# Substitutions in a minibinder against a J domain-containing protein

The target, a J domain-containing protein or a portion of one: MNYYDILGVDENADSESIKKAYKKLAKKHHPDLNPENVKSSEEHFKKINEAYHVLIDDKEREKYDQFGSEYIPRKAPQWQATNVWTGTWDYIR

The starting minibinder, 64 residues long: SNEEEDRRLIRILQMMIRILERMKRFVERNFDQEDPFVRRIIRMIRRMIHILRARIVDIKLARL

Predicted starting complex, target first:
């Protein structure tokens, strides 16, 4: 399942569509908003945050589109999705 | 600025959540959770916490 599938957007989606899809999914799967399914929510949240981070950045998206399944995301936006100290605070600034 | 206002609002919401969490723990420890009235109170507190957390998430996502 590729990053476009994870966000539920077309491979030609523009950044506004990617943001909109991300916001909807991020709220749906946010661990703080799903206390009875924390582990599952964290797994989903991690996946959508990774997909968003790559697809919203033109340079990373270009690499991802070029290399597909061989693409390895940069560590620098390490999520953030591993927001273990605050539970759910990510690095969205 | 909007960012500073958002951070201040998040801080207030987090403080409210901490107070509600303390209230929930107090009720859980000191009252019979099998009592339907006590269960309603606990459920109400959980809903309030959820609403506040959802507002925090909304504020964070609006900055994207």
């Amino acid at each position: 399942m590729n990053y476009y599938d994870i966000l539920g957007v077309d491979e030609n989606a523009d950044s506004e569509s990617i943001k909109k899809a991300y916001k909807k999914l991020a709220k749906k799967h946010h661990p703080d908003l799903n206390p009875e399914n924390v582990k599952s929510s964290e797994e989903h949240f991690k996946k959508i945050n990774e997909a968003y981070h790559v697809l919203i950045d033109d340079k990373e998206r270009e690499k991802y589109d070029q290399f597909g399944s061989e693409y390895i995301p940069r560590k620098a936006p390490q999520w953030q999705a591993t927001n273990v100290w605050t539970g759910t605070w990510d690095y969205i600034r | 600025s909007n960012e500073e206002e958002d951070r201040r609002l998040i801080r207030i919401l987090q403080m409210m959540i901490r107070i509600l969490e303390r209230m929930k723990r107090f009720v859980e420890r000191n009252f019979d959770q099998e009592d339907p009235f006590v269960r309603r109170i606990i459920r109400m507190i959980r809903r309030m916490i959820h609403i506040l957390r959802a507002r925090i998430v909304d504020i964070k996502l609006a900055r994207l």

The site comprised the target's helical residues Y22, K23, A26, K27, D32 and L33, with H30 and W89 in loops. The binder laid its second helix across this surface, from H50 near target L33 to the terminal L64 near target Y22, and its D58 formed a salt bridge with target K27. Nothing here was made or measured; all structures and outcomes were computed.

Trial 1. R53K changed a residue in the binder's second helix that rested against target D32. The substitution was predicted to strengthen binding and became the running best. The binder shifted, and K53 kept the D32 contact while hydrogen-bonding to the backbone of target T86. Lysine preserved the positive charge beside the aspartate, and the added bond may explain the gain.

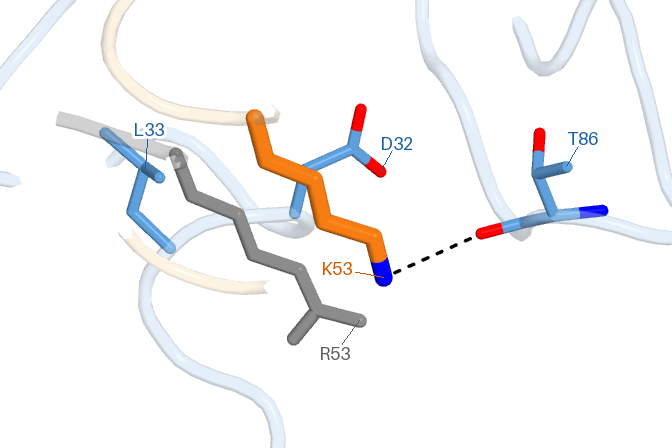
R53K, with the old side chain gray, the new one orange, and target D32, L33 and T86 blue. These views use one predicted model apiece and draw its polar contacts as dashes; the description keeps to bonds found in a majority of the models.

Trial 2. L64V shortened the binder's last residue, which lay against target Y22. It was predicted to be neutral and was not kept. V64 touched target Y22, K23 and Y52 and made a backbone hydrogen bond to K23, so the extra contacts brought no evident benefit.

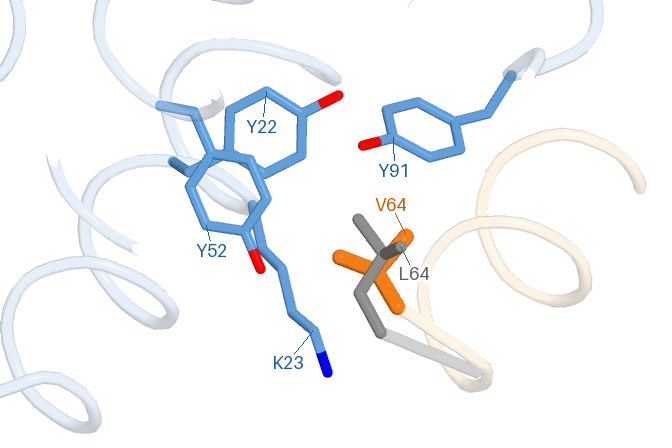
L64V beside target Y22, K23, Y52 and Y91.

Trial 3. R22W+L64D altered a first-helix arginine with no lasting target contact and the leucine against target Y22. The pair was predicted to weaken binding greatly and was dropped. The model could not place this binder reliably. A carboxylate may have suited the aromatic neighborhood poorly, although the tryptophan could also have been responsible.

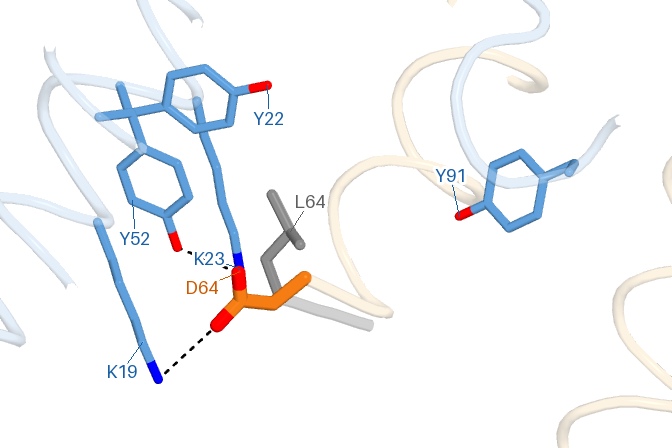
L64D with target K19, Y22, K23 and Y52.

Trial 4. I17S+R18F changed the first helix, where I17 touched target T86 and R18 grazed N83 and T86. Predicted binding was about the same, and the running best stood. Neither new residue held a steady contact, which suggested that the old contacts had contributed little.

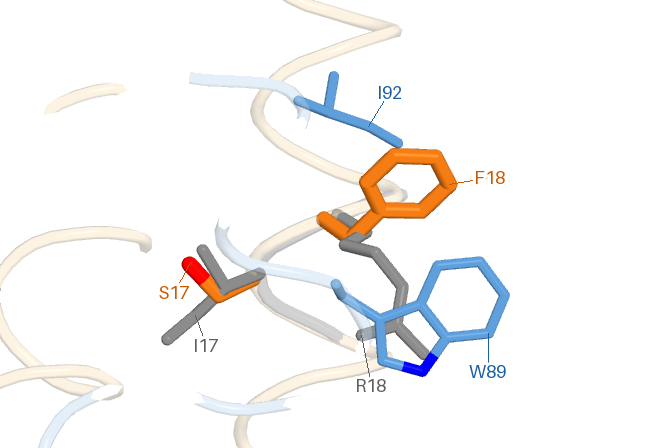
I17S+R18F with target W89 and I92, the old binder superimposed on the new pose.

Trial 5. L64E put an acid in place of the leucine against target Y22. It was expected to hurt binding and was set aside. E64 still reached Y22, in a shifted pose. A charged side chain was probably a poorer partner for that ring than leucine or valine, consistent with the aspartate variant.

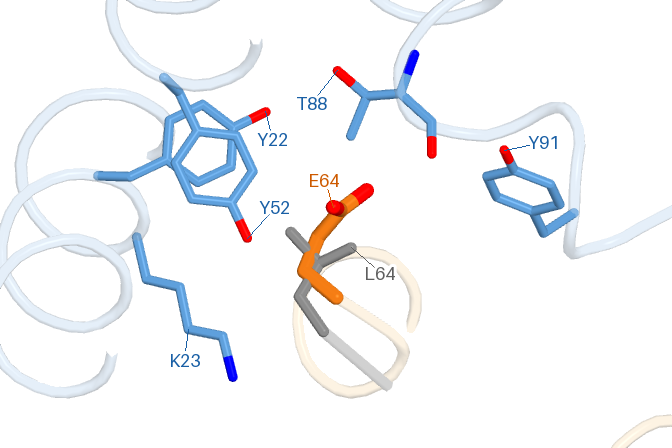
L64E among target Y22, K23, Y52 and Y91.

Trial 6. K53W+V57L+A62G changed the second helix. K53 had contacted target D32 and the T86 backbone, V57 had nestled against K27, H30 and L33, and A62 had brushed K23. The variant was far less likely to bind, by the model, and was discarded with no dependable pose. Tryptophan's bulk, leucine's different branching or glycine's tendency to loosen helices could each have contributed.

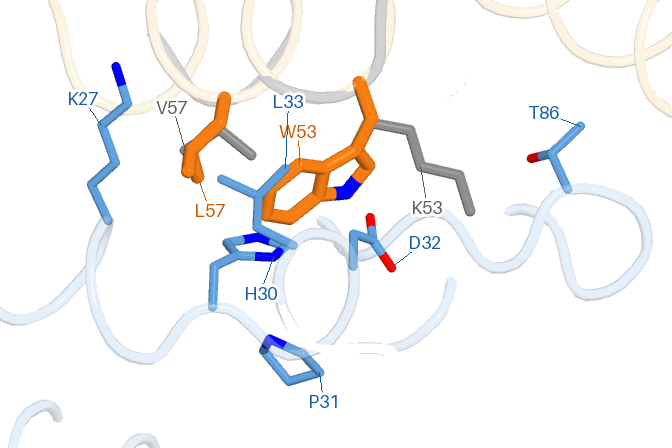
K53W and V57L overlaid on the earlier pose, with target K27, H30, D32, L33 and T86.

Trial 7. A54V enlarged a small second-helix residue facing target L33. It was predicted to impair binding and was not kept. V54 still touched L33, so the contacts did not explain the loss. A branched side chain may have fitted awkwardly there, and valine also favors helices less than alanine does.

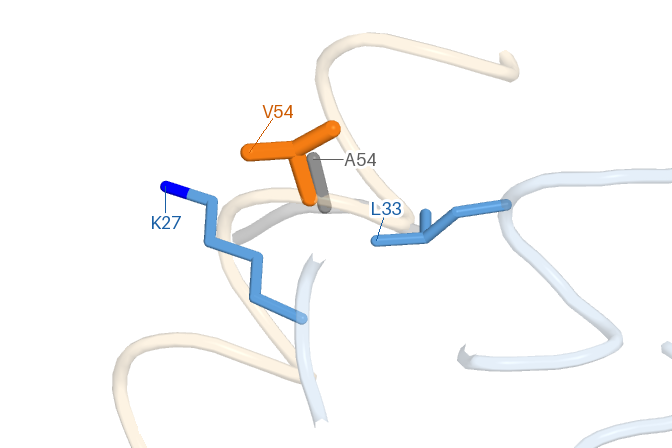
A54V next to target K27 and L33.

Trial 8. L61W replaced a leucine near the end of the second helix that lay against target K23, A26 and K27 and made a backbone hydrogen bond to K23. This lone substitution was predicted to be strongly deleterious and was rejected. No trustworthy arrangement of the complex emerged. The indole was probably too large for the space along the target helix.

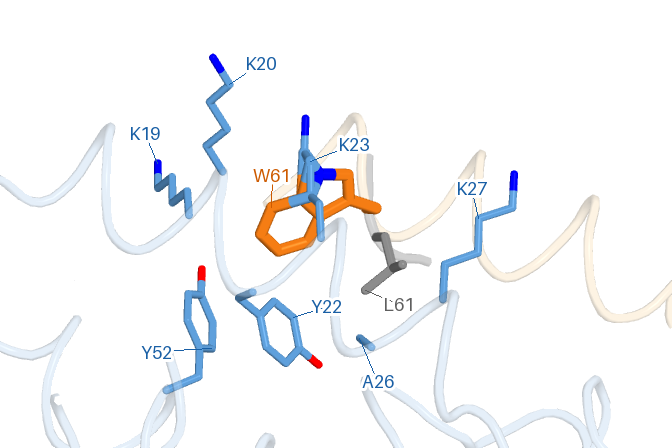
L61W with target Y22, K23, A26 and K27.

Trial 9. R25K+K60V+L64Y involved both helices and the terminus. R25 had grazed target W85, and L64 had touched Y22. K60 had contacted target W79, hydrogen-bonded to the W89 backbone and formed a salt bridge with D90. The set was predicted to weaken binding and was dropped. In a shifted pose, K25 had no steady partner, V60 met target W89, and Y64 met Y22 and I92. The lysine's polar bonds disappeared, as did binder L61's backbone bond to target K23, and either loss could have mattered.

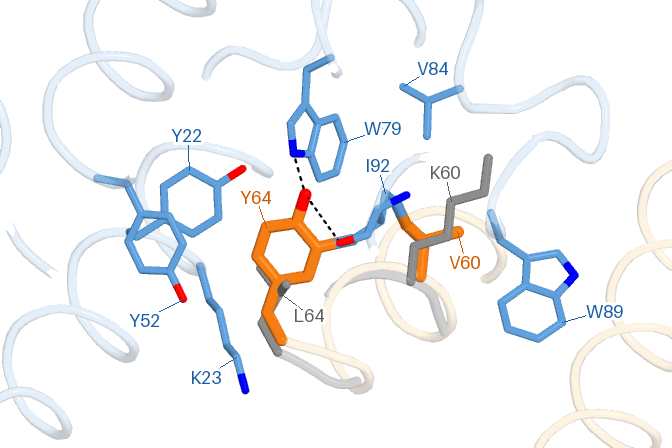
K60V and L64Y with target Y22, W79, W89 and I92.

Trial 10. A54S+V57I+L64V changed the alanine on target L33, the valine against K27, H30 and L33, and the leucine on Y22. The combination was predicted to improve binding and became the running best. S54 kept L33 and hydrogen-bonded to target K27, I57 kept valine's partners, and V64 repeated its contacts from trial 2. The pose shifted, bringing binder K60 against target W89. Since L64V alone had been neutral, the small hydroxyl or the slightly fuller isoleucine probably helped, but their effects were not separated.

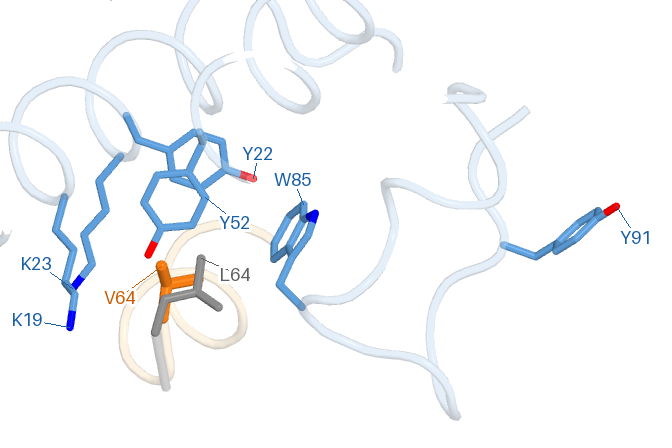
L64V with target K19, Y22, K23 and Y52.

Trial 11. S54Y+K60I+L61H replaced the serine contacting target K27 and L33, the lysine against W85 and W89, and the leucine against K23 and K27. These substitutions were expected to hurt severely, and none was kept. The binder's position was too uncertain to assign contacts. Crowding at 54 or 61 would fit trials 7 and 8, though the charge at 60 was lost as well.

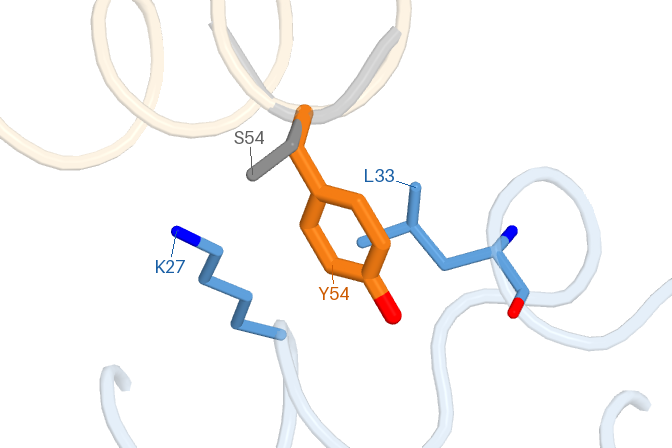
S54Y overlaid on the earlier pose, beside target K27 and L33.

Trial 12. I12R+R63Y changed one residue in each helix, neither in steady contact with the target. The pair was predicted to be beneficial and became the running best. Y63 settled against target W89, while R12 stayed off the interface. Binder R7 gained a hydrogen bond to the W89 backbone and K60 reached target V84, although L61 left K27 and V64 lost its backbone bond to K23. Aromatic packing against W89 was a plausible reason, but an indirect effect of I12R could not be excluded.

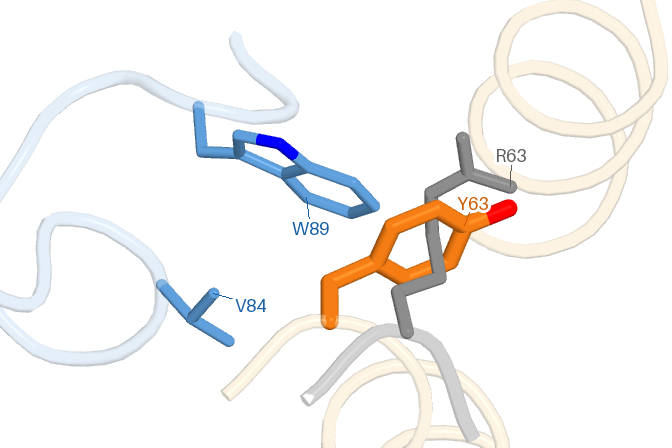
R63Y beside target V84 and W89.

Trial 13. K53N+Y63H replaced the lysine against target D32 and the tyrosine against W89. The variant was less likely to bind, by the model, and was set aside. N53 still touched D32, but H63 had no lasting contact. Binder R7 also lost its bond to W89, and I57 parted from target W85. Both the missing charge and the smaller, more polar ring were possible causes.

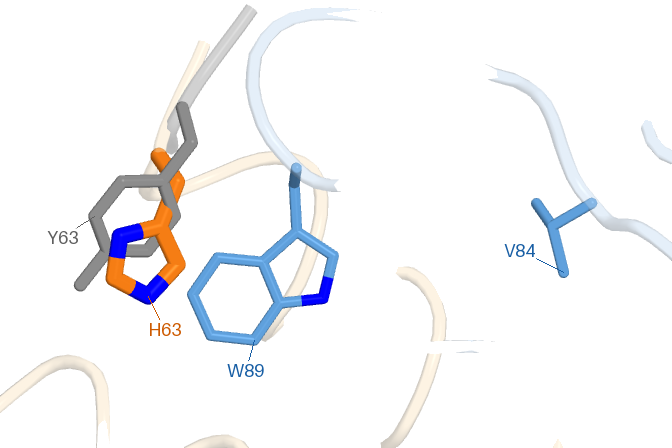
Y63H beside target V84 and W89.

Trial 14. I57V+L61Y changed the isoleucine against target K27, H30, L33 and W85 and the leucine against K23 and W85. It was predicted to impair binding greatly and was rejected. The binder moved, Y61 met target Y22 and A26, and neither position reached W85. Y61 and V64 made backbone bonds to K23, but binder R7 lost its bond to W89. Valine had been tolerated at 57 earlier, so suspicion fell mainly, without proof, on the ring at 61.

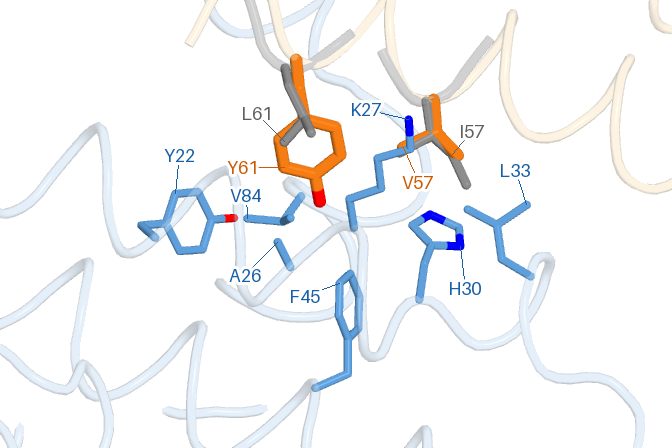
I57V+L61Y with target Y22, A26, K27, H30 and L33.

Trial 15. E3H+R7P+K60F replaced first-helix residues that touched and hydrogen-bonded to target W89, along with the lysine that lay against V84 and W85 and paired with D90. The set was predicted to be highly deleterious and was discarded. H3 and P7 held no steady contacts, and F60 met target T88, W89 and I92. As the pose shifted, binder I57 and L61 left W85, though L61 regained K27 and Y63 reached I92. Proline may have disrupted the helix, compounding the loss of polar bonds.

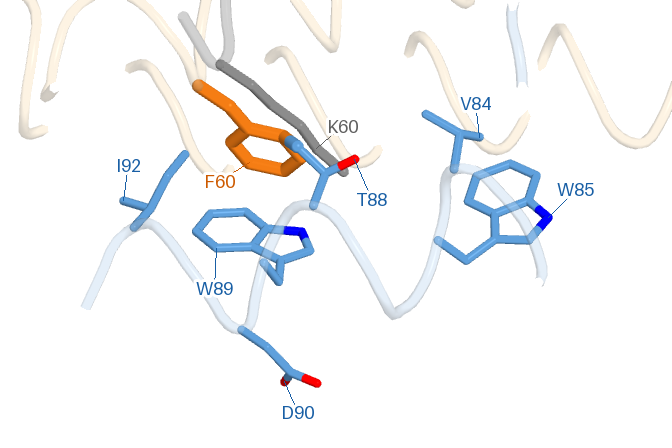
K60F with target V84, W85, W89, D90 and I92.

Trial 16. I10L+I57Y changed a first-helix isoleucine on target W89 and the isoleucine against K27, H30, L33 and W85. It was predicted to weaken binding sharply and was not kept. L10 only skimmed W89, while Y57 gave up K27 and hydrogen-bonded to target D32. Binder K53 lost D32, and R7 lost W89. The tyrosine may have displaced K53, while the reshaped residue at 10 may have loosened the first helix's hold.

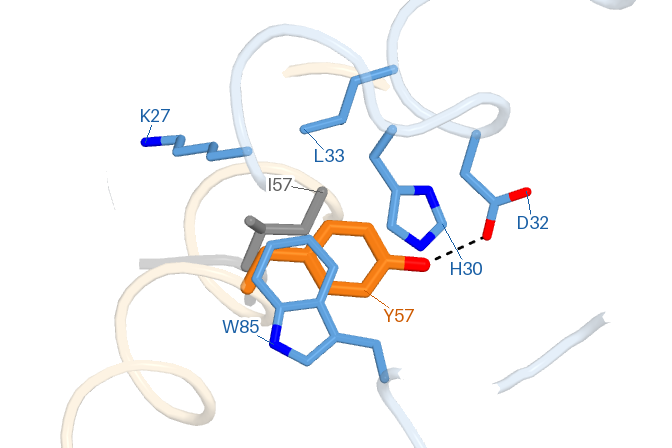
I57Y among target K27, H30, D32, L33 and W85.

Trial 17. K60Q removed the charge from the lysine that touched target V84 and W85 and formed a salt bridge with D90. It was expected to hurt binding, and the running best stood. Q60 touched target W79 instead, the pose shifted, and binder R7 and I10 both lost W89. The lysine therefore seemed to help hold this target loop against the binder.

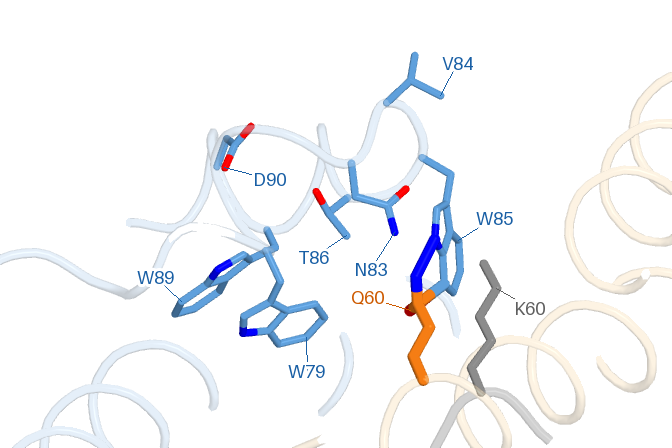
K60Q with target W79, V84, W85, W89 and D90.

The overall best design came from trial 12, carried I12R+R53K+A54S+V57I+R63Y+L64V, and was predicted to bind far better than the start, with a confidently modelled interface.

Its sequence: SNEEEDRRLIRRLQMMIRILERMKRFVERNFDQEDPFVRRIIRMIRRMIHILKSRIIDIKLAYV

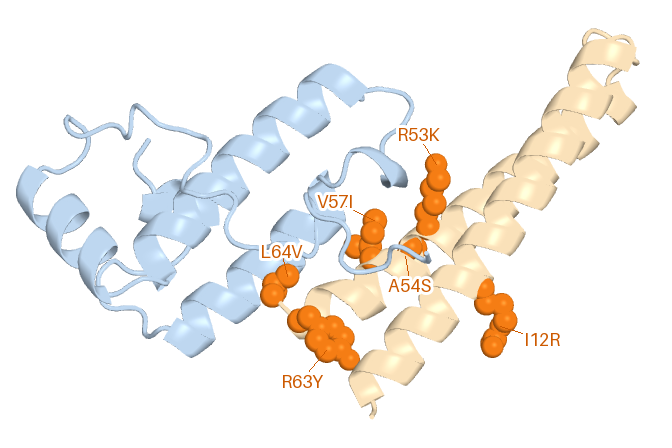
The final complex, with the target pale blue, the binder pale orange, and side chains that differ from the start as orange spheres.

Along the target's helical surface, the predictions favored aliphatic side chains of moderate size: I57 against target K27, H30, L33 and the loop residue W85, L61 against K23 and W85, and valine or leucine at 64 against Y22. Around them, they favored lysine at 53 beside target D32 and a small residue at 54, where serine could hydrogen-bond to K27. Binder H50 on target L33 and the D58 salt bridge to K27 were retained but never varied.

At the target's C-terminal loop, the predictions favored lysine at 60 to pair with D90, and a design that surrounded W89 with binder E3, R7, I10 and Y63, while R11 touched I92 and Q14 hydrogen-bonded to D90. Single substitutions argued against valine at 54, glutamine at 60, tryptophan at 61 and glutamate at 64. Combined substitutions suggested, less firmly, avoiding aromatic rings at 53, 54, 57, 60 and 61, and proline in the first helix.